Sizing up a nanobody against a DUF5675 protein

An isoleucine in a loop, with a leucine, prolines and glutamates for company, marks the site of interest on a DUF5675 domain-containing protein from Bacteroidota. The binder is a nanobody, whose three variable loops, CDR1, CDR2 and CDR3, are held on a framework.

Target: MVVVLNRSYFPEGTQGFLEWNGILVCYTIELPWLENQRRISCIPEGEYVLQKRFSPKFKWHLHLQNVPGRDFILIHPANDATKELLGCIAPLTIQTGIGKGSGSRKALEKLKAIVYKALANNEEVKIRIQSKKIVL

Starting nanobody: EVQVVESGGGLVQPGGSLRLSCAASGFPPSSRVLIFGWYRQAPGNQHERVAIIVEDGKAYYPDSVKGRFTISRDNAKNTGYLQMNSLKSEDTAVYYCAALIYGRGRRFYWGQGTQVTVSS

Predicted structure:
């Protein structure tokens, strides 16, 4: 199973949308691309294995494996990338500005419903992070 | 209030040089500039990042300016600099400084832009 994150880069933040089988799952926000610098940049484009993860702060969420030069890159709730993210990806229901939005917990539950079902069936799940393409 | 102010733009002939400055001010001493960045925009184009410099002095450039542009910073003055050498007509744009400033959170602050024109 592959979920596809299509990014658009802005100086103030990174916005995107997640698709599965061509169907929109949610929007996303991330930090701007600042050369993969820890705590201030979004992560490199590529494919990463997703695993389940639990923490007291975020409860059940998602963990990206083997991100170059980074540790603990998660998909977790947040509504403002610059205030709440250190390189992680936050799903959103509604985008309200560059790197900002609302309904992050609701969007995470929608993504988890798809991903956790596949993981429970012993299916590997990857996220593919790429630049948004204009198709002519 | 936090301010980011560019200076040093102007008209220069192809092959010439300019040095841009970016002064960041209006934040308490407990805050610091994490990144100075230089971006440019020509009419009808999106912003292009031409340099960033992080707190420890490491700098990054796209291929379009690598070898010609040098970013530096003076942390004591909260000022970033962009030395632009071997300028080409393609470098004509409004140049914006951005500073990522850490305080109660992290925020980008933008200057108003300075025009750089490379023409015979």
């Amino acid at each position: 199973m592959v979920v596809v994150l299509n990014r658009s880069y802005f100086p103030e933040g990174t916005q995107g949308f997640l698709e599965w089988n061509g169907i929109l799952v949610c929007y996303t926000i991330e930090l701007p691309w600042l050369e993969n610098q820890r705590r201030i940049s979004c992560i490199p484009e590529g494919e990463y294995v997703l695993q389940k993860r639990f923490s007291p702060k975020f409860k059940w969420h998602l963990h990206l494996q083997n991100v170059p030069g980074r540790d603990f890159i998660l998909i977790h709730p947040a509504n403002d990338a610059t205030k709440e993210l250190l390189g992680c990806i936050a799903p959103l229901t509604i985008q309200t500005g560059i790197g900002k939005g609302s309904g992050s917990r609701k969007a995470l539950e929608k993504l988890k419903a798809i991903v956790y079902k596949a993981l429970a069936n012993n299916e590997e799940v990857k996220i593919r992070i790429q630049s948004k393409k204009i198709v002519l | 209030e936090v301010q980011v102010v560019e200076s040093g733009g102007g008209l220069v002939q192809p092959g010439g040089s300019l040095r841009l400055s970016c002064a960041a001010s209006g934040f308490p001493p407990s805050s610091r500039v994490l990144i100075f960045g230089w971006y440019r925009q020509a009419p009808g184009n999106q912003h292009e990042r031409v340099a960033i410099i992080v707190e420890d002095g490491k700098a990054y450039y796209p291929d379009s300016v690598k070898g010609r542009f040098t970013i530096s910073r003076d942390n004591a003055k909260n000022t970033g600099y962009l030395q632009m050498n071997s300028l080409k007509s393609e470098d004509t744009a409004v140049y914006y400084c951005a500073a990522l400033i850490y305080g109660r959170g992290r925020r980008f602050y933008w200057g108003q832009g300075t025009q750089v024109t490379v023409s015979s």

Effects on binding are read from computed models of the complex and ratings of their interfaces, so neither structures nor outcomes are measured. Residues are numbered sequentially along each chain, not by an antibody scheme. Each variant makes one swap in the running best, which at first is the starting nanobody.

What does Y60N do, replacing a CDR2 tyrosine with the smaller asparagine? Prediction: the effect is strongly negative. The binder's Tyr60 lies against target Glu35 and hydrogen-bonds to target Gln37. With asparagine, the model finds no reliable placement for the nanobody. An amide can still make hydrogen bonds, so the missing ring is the likelier problem.

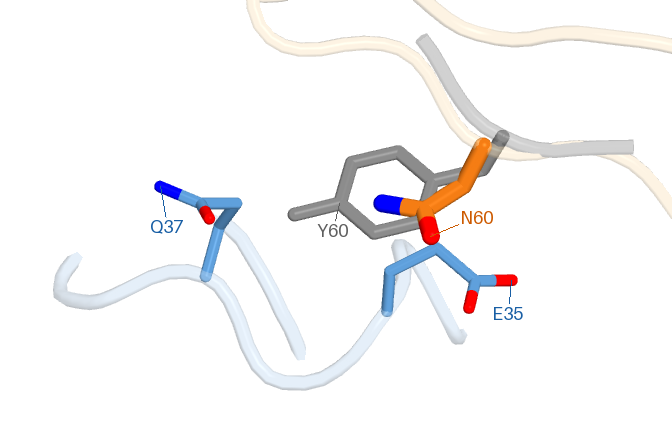
Y60N beside target Glu35 and Gln37, with the old side chain gray, the new one orange and the target's residues blue. Here and below, any dashes link polar atoms that lie close in one sampled model; only those that persist from model to model count as bonds in the text.

How does F108W fare, enlarging an aromatic side chain in CDR3? Prediction: the modelled interaction gets weaker. The binder's Phe108 rests on target Glu12, Pro32 and Leu34. Tryptophan's larger ring system may be hard to accommodate in this design, but the complex is too uncertain to show what it touches.

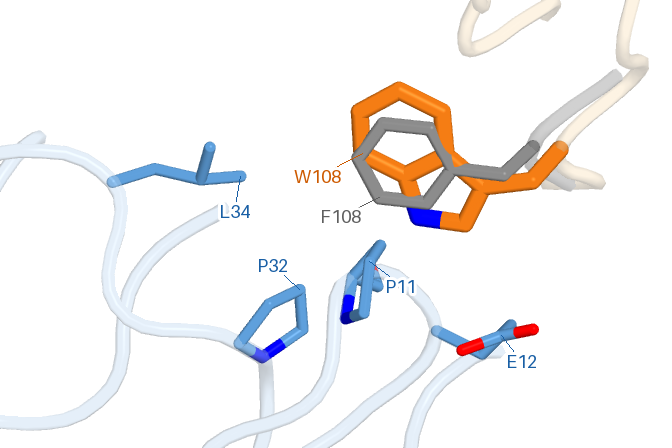
F108W with target Pro11, Glu12, Pro32 and Leu34.

What about Y60R, which puts a positive charge in CDR2? Prediction: a large negative effect. In principle arginine could pair with target Glu35, where the tyrosine ring rests, but no trustworthy arrangement emerges. As with asparagine, a polar side chain seems a poor substitute for the ring.

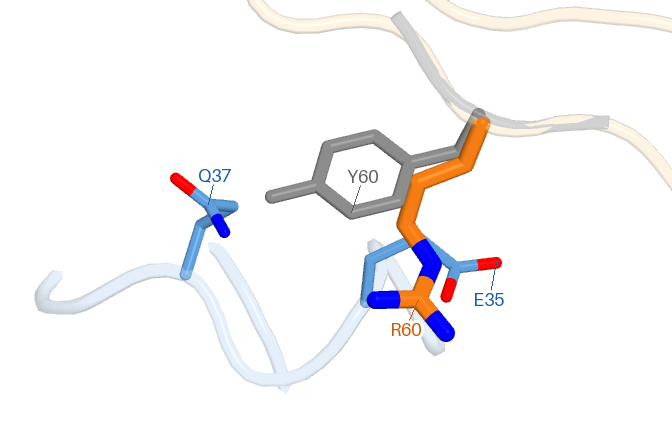
Y60R laid onto the earlier design's pose, near target Glu35 and Gln37.

And Y60F, which removes only the tyrosine's hydroxyl? Prediction: the modelled interaction gets much stronger, and this variant becomes the running best. The hydrogen bond to target Gln37 is gone, and the binder's Phe60 leans on both that residue and target Glu35. Even polar side chains have carbon stems that a ring can cover. Taken together, the swaps here suggest that the ring is the useful part, and that the hydroxyl's bond may not repay the cost of leaving water.

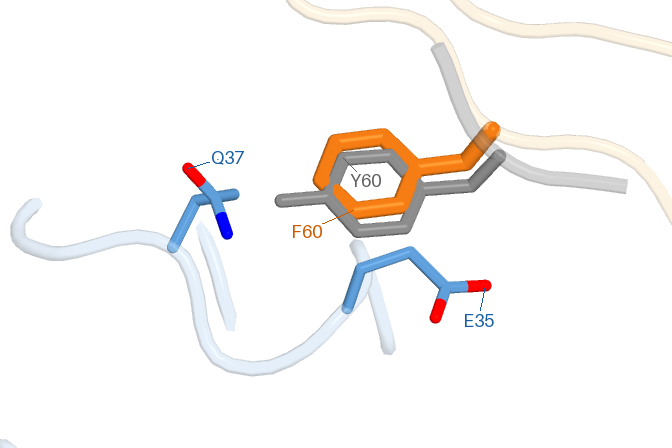
Y60F next to target Glu35 and Gln37.

Does L34I matter, moving a side-chain branch in the binder's CDR1? Prediction: the effect is negative. Leucine and isoleucine alike only graze target Ile40. Elsewhere, the binder's Phe108 regains a contact with the target's own Leu34, which is absent from the running best. These contacts do not explain the decline.

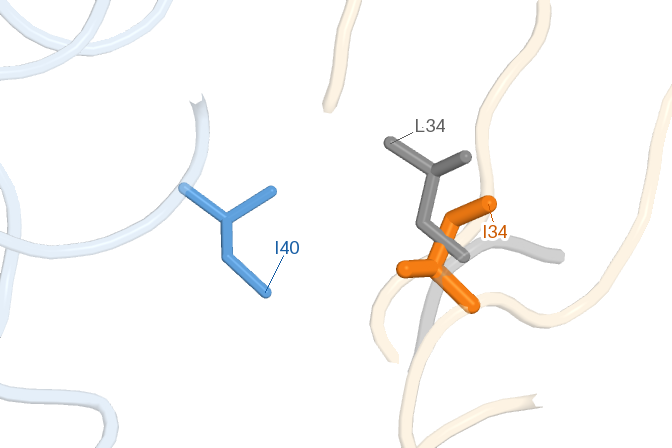
The binder's L34I swap and target Ile40.

What happens one position along with I35V, which trims a carbon from CDR1? Prediction: the effect is positive, and the swap joins Phe60 in the running best. The binder's Ile35 presses on target Leu34 and Ile40, whereas valine only just reaches Ile40 in this model. Less bulk may let neighbouring residues settle better, though the contacts alone do not establish that.

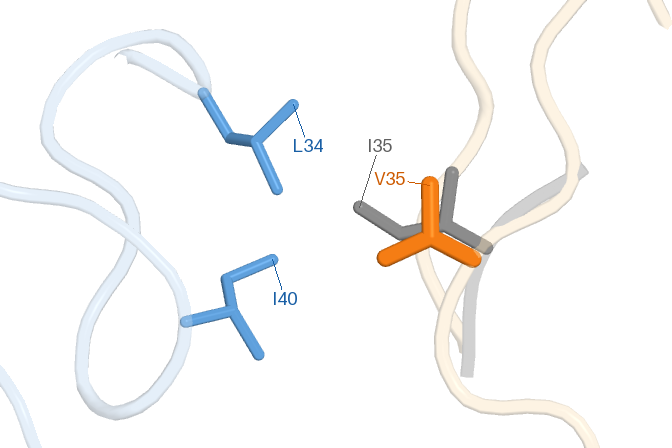
I35V with target Leu34 and Ile40.

How does F108W fare with Phe60 and Val35 now in the binder? Prediction: the modelled interaction gets stronger, so tryptophan is carried forward. In the running best, Phe108 touches target Glu12 and Pro32. Trp108 keeps Glu12 and trades Pro32 for target Leu34, while the binder's Val54 comes to rest on target Ile40. The same swap is unfavorable in the starting design, so its value depends on its surroundings. Either of the intervening swaps, or both, could be responsible.

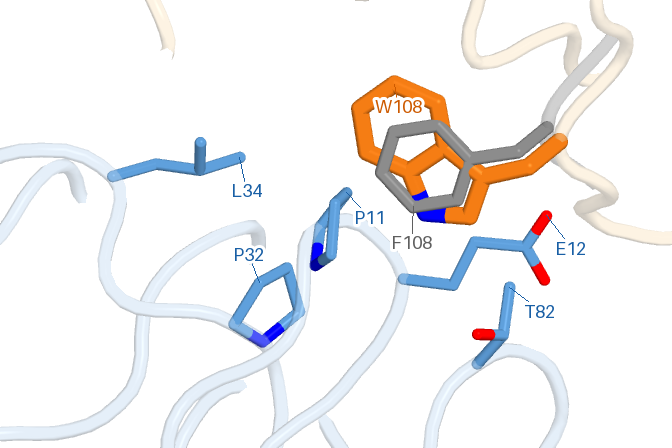
F108W among target Pro11, Glu12, Pro32, Leu34 and Thr82.

What follows from R106W, exchanging a CDR3 arginine for a large aromatic? Prediction: a much weaker modelled interaction. The binder's Arg106 hydrogen-bonds to the backbone of target Arg39, Thr82 and Leu85, and also lies along Thr82. Tryptophan instead nestles against target Leu31, Arg39, Ile40, Thr82 and Leu86, without those bonds. Elsewhere, binder Ile52 gains target Glu35, but binder Val54 leaves Ile40, and target Glu12 loses its packing with binder Trp108 and its hydrogen bond to binder Trp110. Broad packing apparently cannot replace well-aimed hydrogen bonds here.

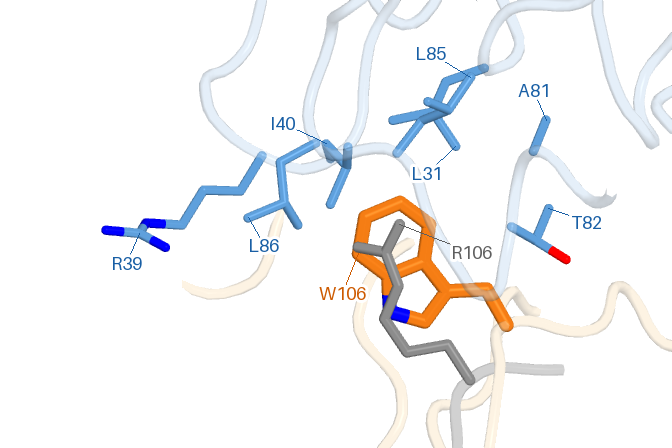
R106W amid target Leu31, Arg39, Ile40, Thr82, Leu85 and Leu86.

How about I52W, adding bulk to CDR2? Prediction: the effect is negative. The binder's Ile52 sits on target Leu34. Tryptophan keeps that contact and extends to target Glu35 and Gln37, but nearby binder Val54 comes away from target Ile40. The larger ring may gain its reach at a neighbour's expense.

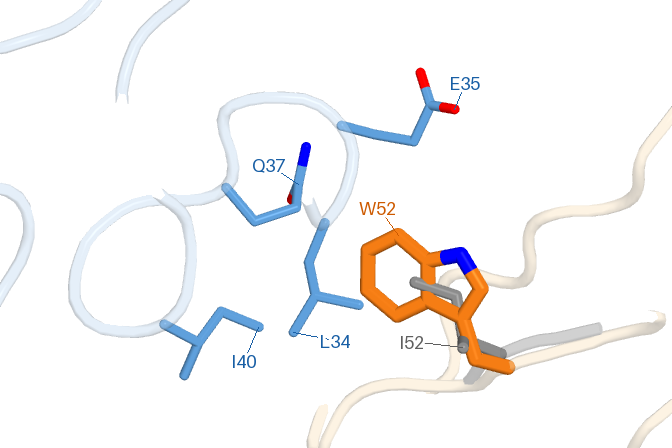
I52W with target Leu34, Glu35, Gln37 and Ile40.

What does L100R do, making a nonpolar CDR3 position charged? Prediction: the modelled interaction weakens sharply. The binder's Leu100 makes a hydrophobic contact with target Ile40, and the arginine variant has no dependable docking geometry. A plausible cause is the cost of burying a charge against a side chain that cannot pair with it.

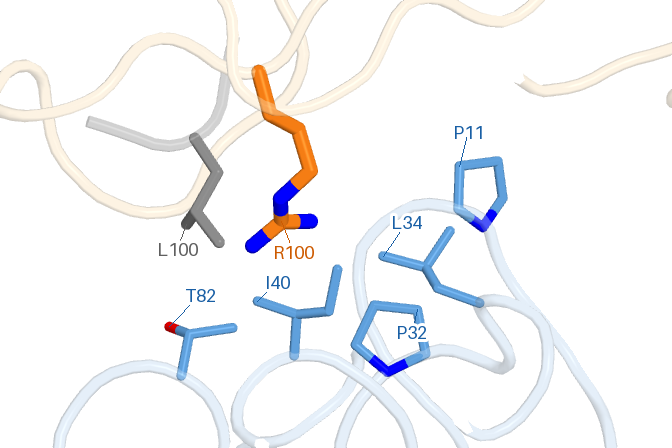
L100R near target Pro11, Pro32, Leu34, Ile40 and Thr82.

What if W108K turns the CDR3 tryptophan into a flexible lysine? Prediction: the effect is strongly negative. Lysine hydrogen-bonds to the backbone of target Pro11 but gives up the ring's packing on target Glu12 and Leu34. Although binder Ile52 picks up target Glu35, binder Trp110 parts from Glu12 and binder Val54 from Ile40. The ring seems to support the surrounding interface as well as its own patch.

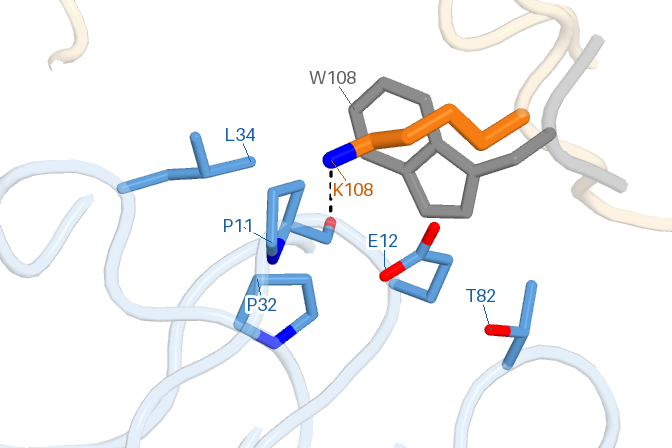
W108K alongside target Pro11, Glu12, Pro32, Leu34 and Thr82.

Where does V35G lead, removing this CDR1 side chain entirely? Prediction: the modelled interaction gets far weaker. In the current running best, Val35 sits against target Ile40, while the glycine variant cannot be placed with confidence. Glycine may leave a gap or loosen the backbone. With valine ahead of both isoleucine and glycine, the position appears to prefer an intermediate size.

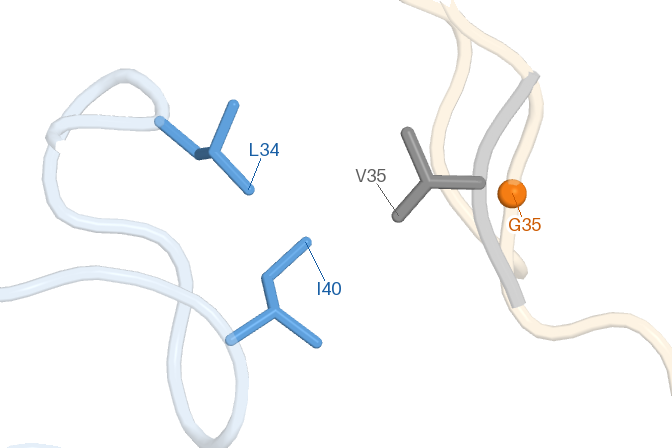
V35G beside target Leu34 and Ile40.

How does W108Y compare, with a smaller aromatic in CDR3? Prediction: it has a negative effect. Tyrosine keeps target Glu12 but touches Pro32 in place of Leu34, much as phenylalanine does. The binder's Arg32 also ends up near target Arg39, bringing like charges together. Either the altered packing or that repulsion could contribute.

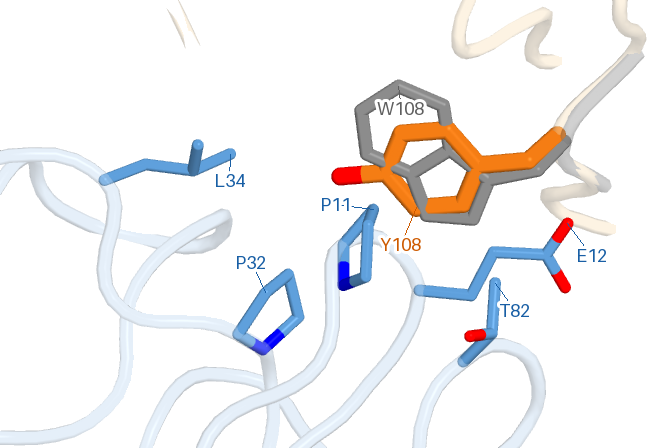
W108Y with target Pro11, Glu12, Pro32, Leu34 and Thr82.

What comes of R106I, putting a short, branched hydrophobe in CDR3? Prediction: a large negative effect. Isoleucine merely brushes target Thr82, and its side chain cannot make arginine's hydrogen bonds to the target backbone. Binder Val54 also loses target Ile40. Since a large and a smaller hydrophobe both fare badly, arginine's long reach and polar tip probably matter.

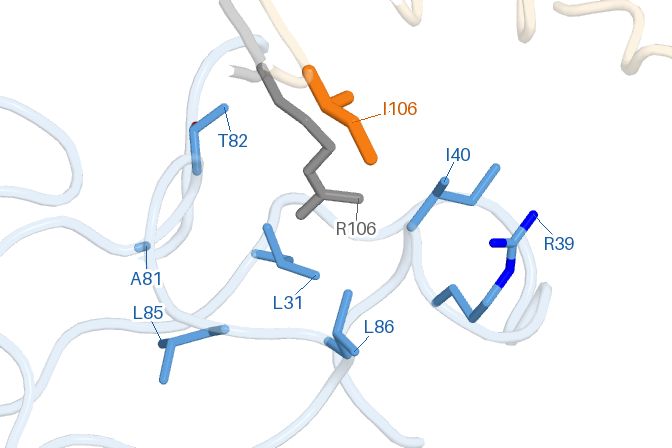
R106I among target Leu31, Arg39, Ile40, Thr82, Leu85 and Leu86.

And R107L, which removes the charge from the next CDR3 residue? Prediction: the modelled interaction becomes much weaker. Both arginine and leucine make only glancing contact with target Thr82, so direct contacts offer no explanation. Further away, binder Val54 stops packing against target Ile40, and binder Trp110 against target Glu12, hinting at an indirect role in loop shape or orientation.

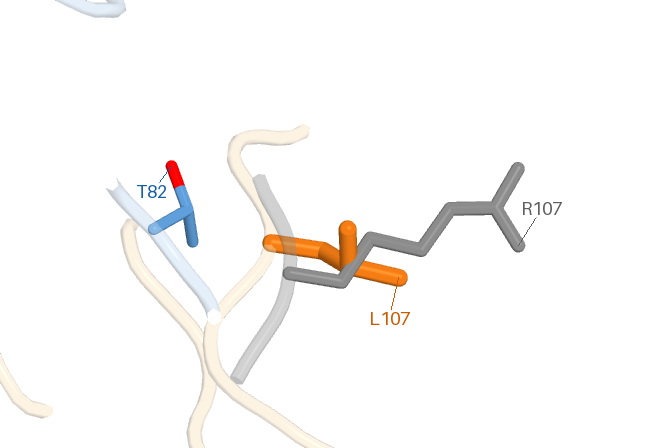
R107L and target Thr82.

What does V54I do, adding a carbon in CDR2? Prediction: the effect is about neutral, and the running best keeps valine. The binder's Val54 touches target Ile40, and isoleucine preserves that contact while also reaching target Gln37. There seems to be room for the extra carbon, but little to gain from it.

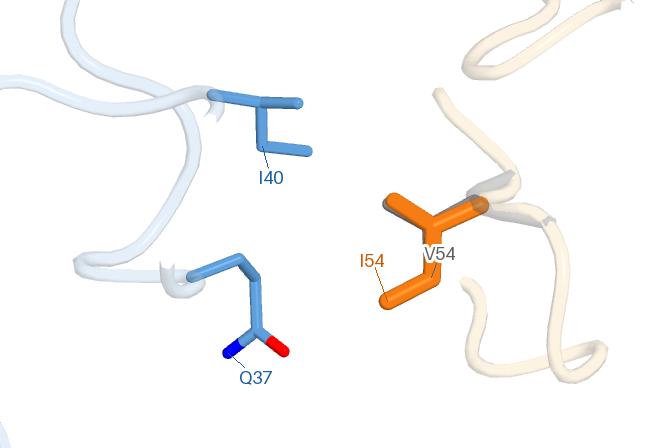
V54I next to target Gln37 and Ile40.

The best design overall combines Y60F, I35V and F108W. Its modelled interaction is far stronger than that of the starting nanobody, and its interface is predicted with confidence.

Final nanobody: EVQVVESGGGLVQPGGSLRLSCAASGFPPSSRVLVFGWYRQAPGNQHERVAIIVEDGKAFYPDSVKGRFTISRDNAKNTGYLQMNSLKSEDTAVYYCAALIYGRGRRWYWGQGTQVTVSS

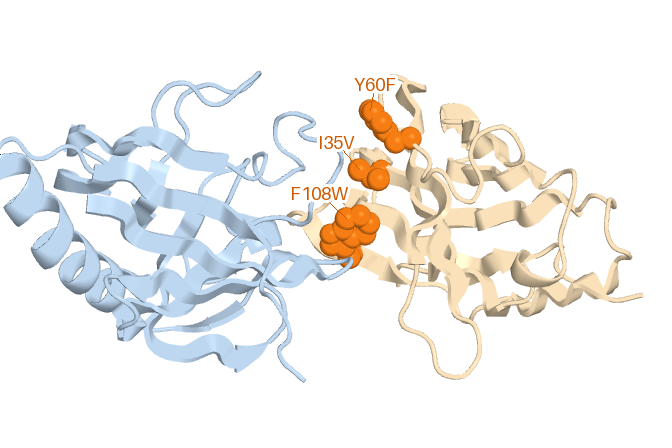
The whole final complex, with the target pale blue, the binder pale orange and the side chains that differ from the start as orange spheres.

Against this target, the predictions favor modestly sized hydrophobic side chains over the nonpolar loop residues: binder Val35, Val54 and Leu100 on target Ile40, and binder Ile52 on target Leu34. Isoleucine serves about equally at 54. They also favor a plain phenyl ring at binder position 60, across target Glu35 and Gln37, and, once Phe60 and Val35 are present, tryptophan at 108 against target Glu12 and Leu34.

On the polar side, they favor keeping binder Arg106 for its bonds to the target backbone, along with Arg107, whose role is less clear. The framework contributes contacts that no swap tests: Tyr39 on target Pro11, Trp110 on target Pro11 and Glu12, and Arg49 with a salt bridge to target Glu35 and a hydrogen bond to the backbone of target Trp33.

The binder changes to avoid, by these predictions, are losing the ring at 60 or 108, putting arginine at 100, cutting 35 down to glycine, crowding 52 with tryptophan, turning Leu34 into isoleucine, and replacing Arg106 or Arg107 with a hydrophobe.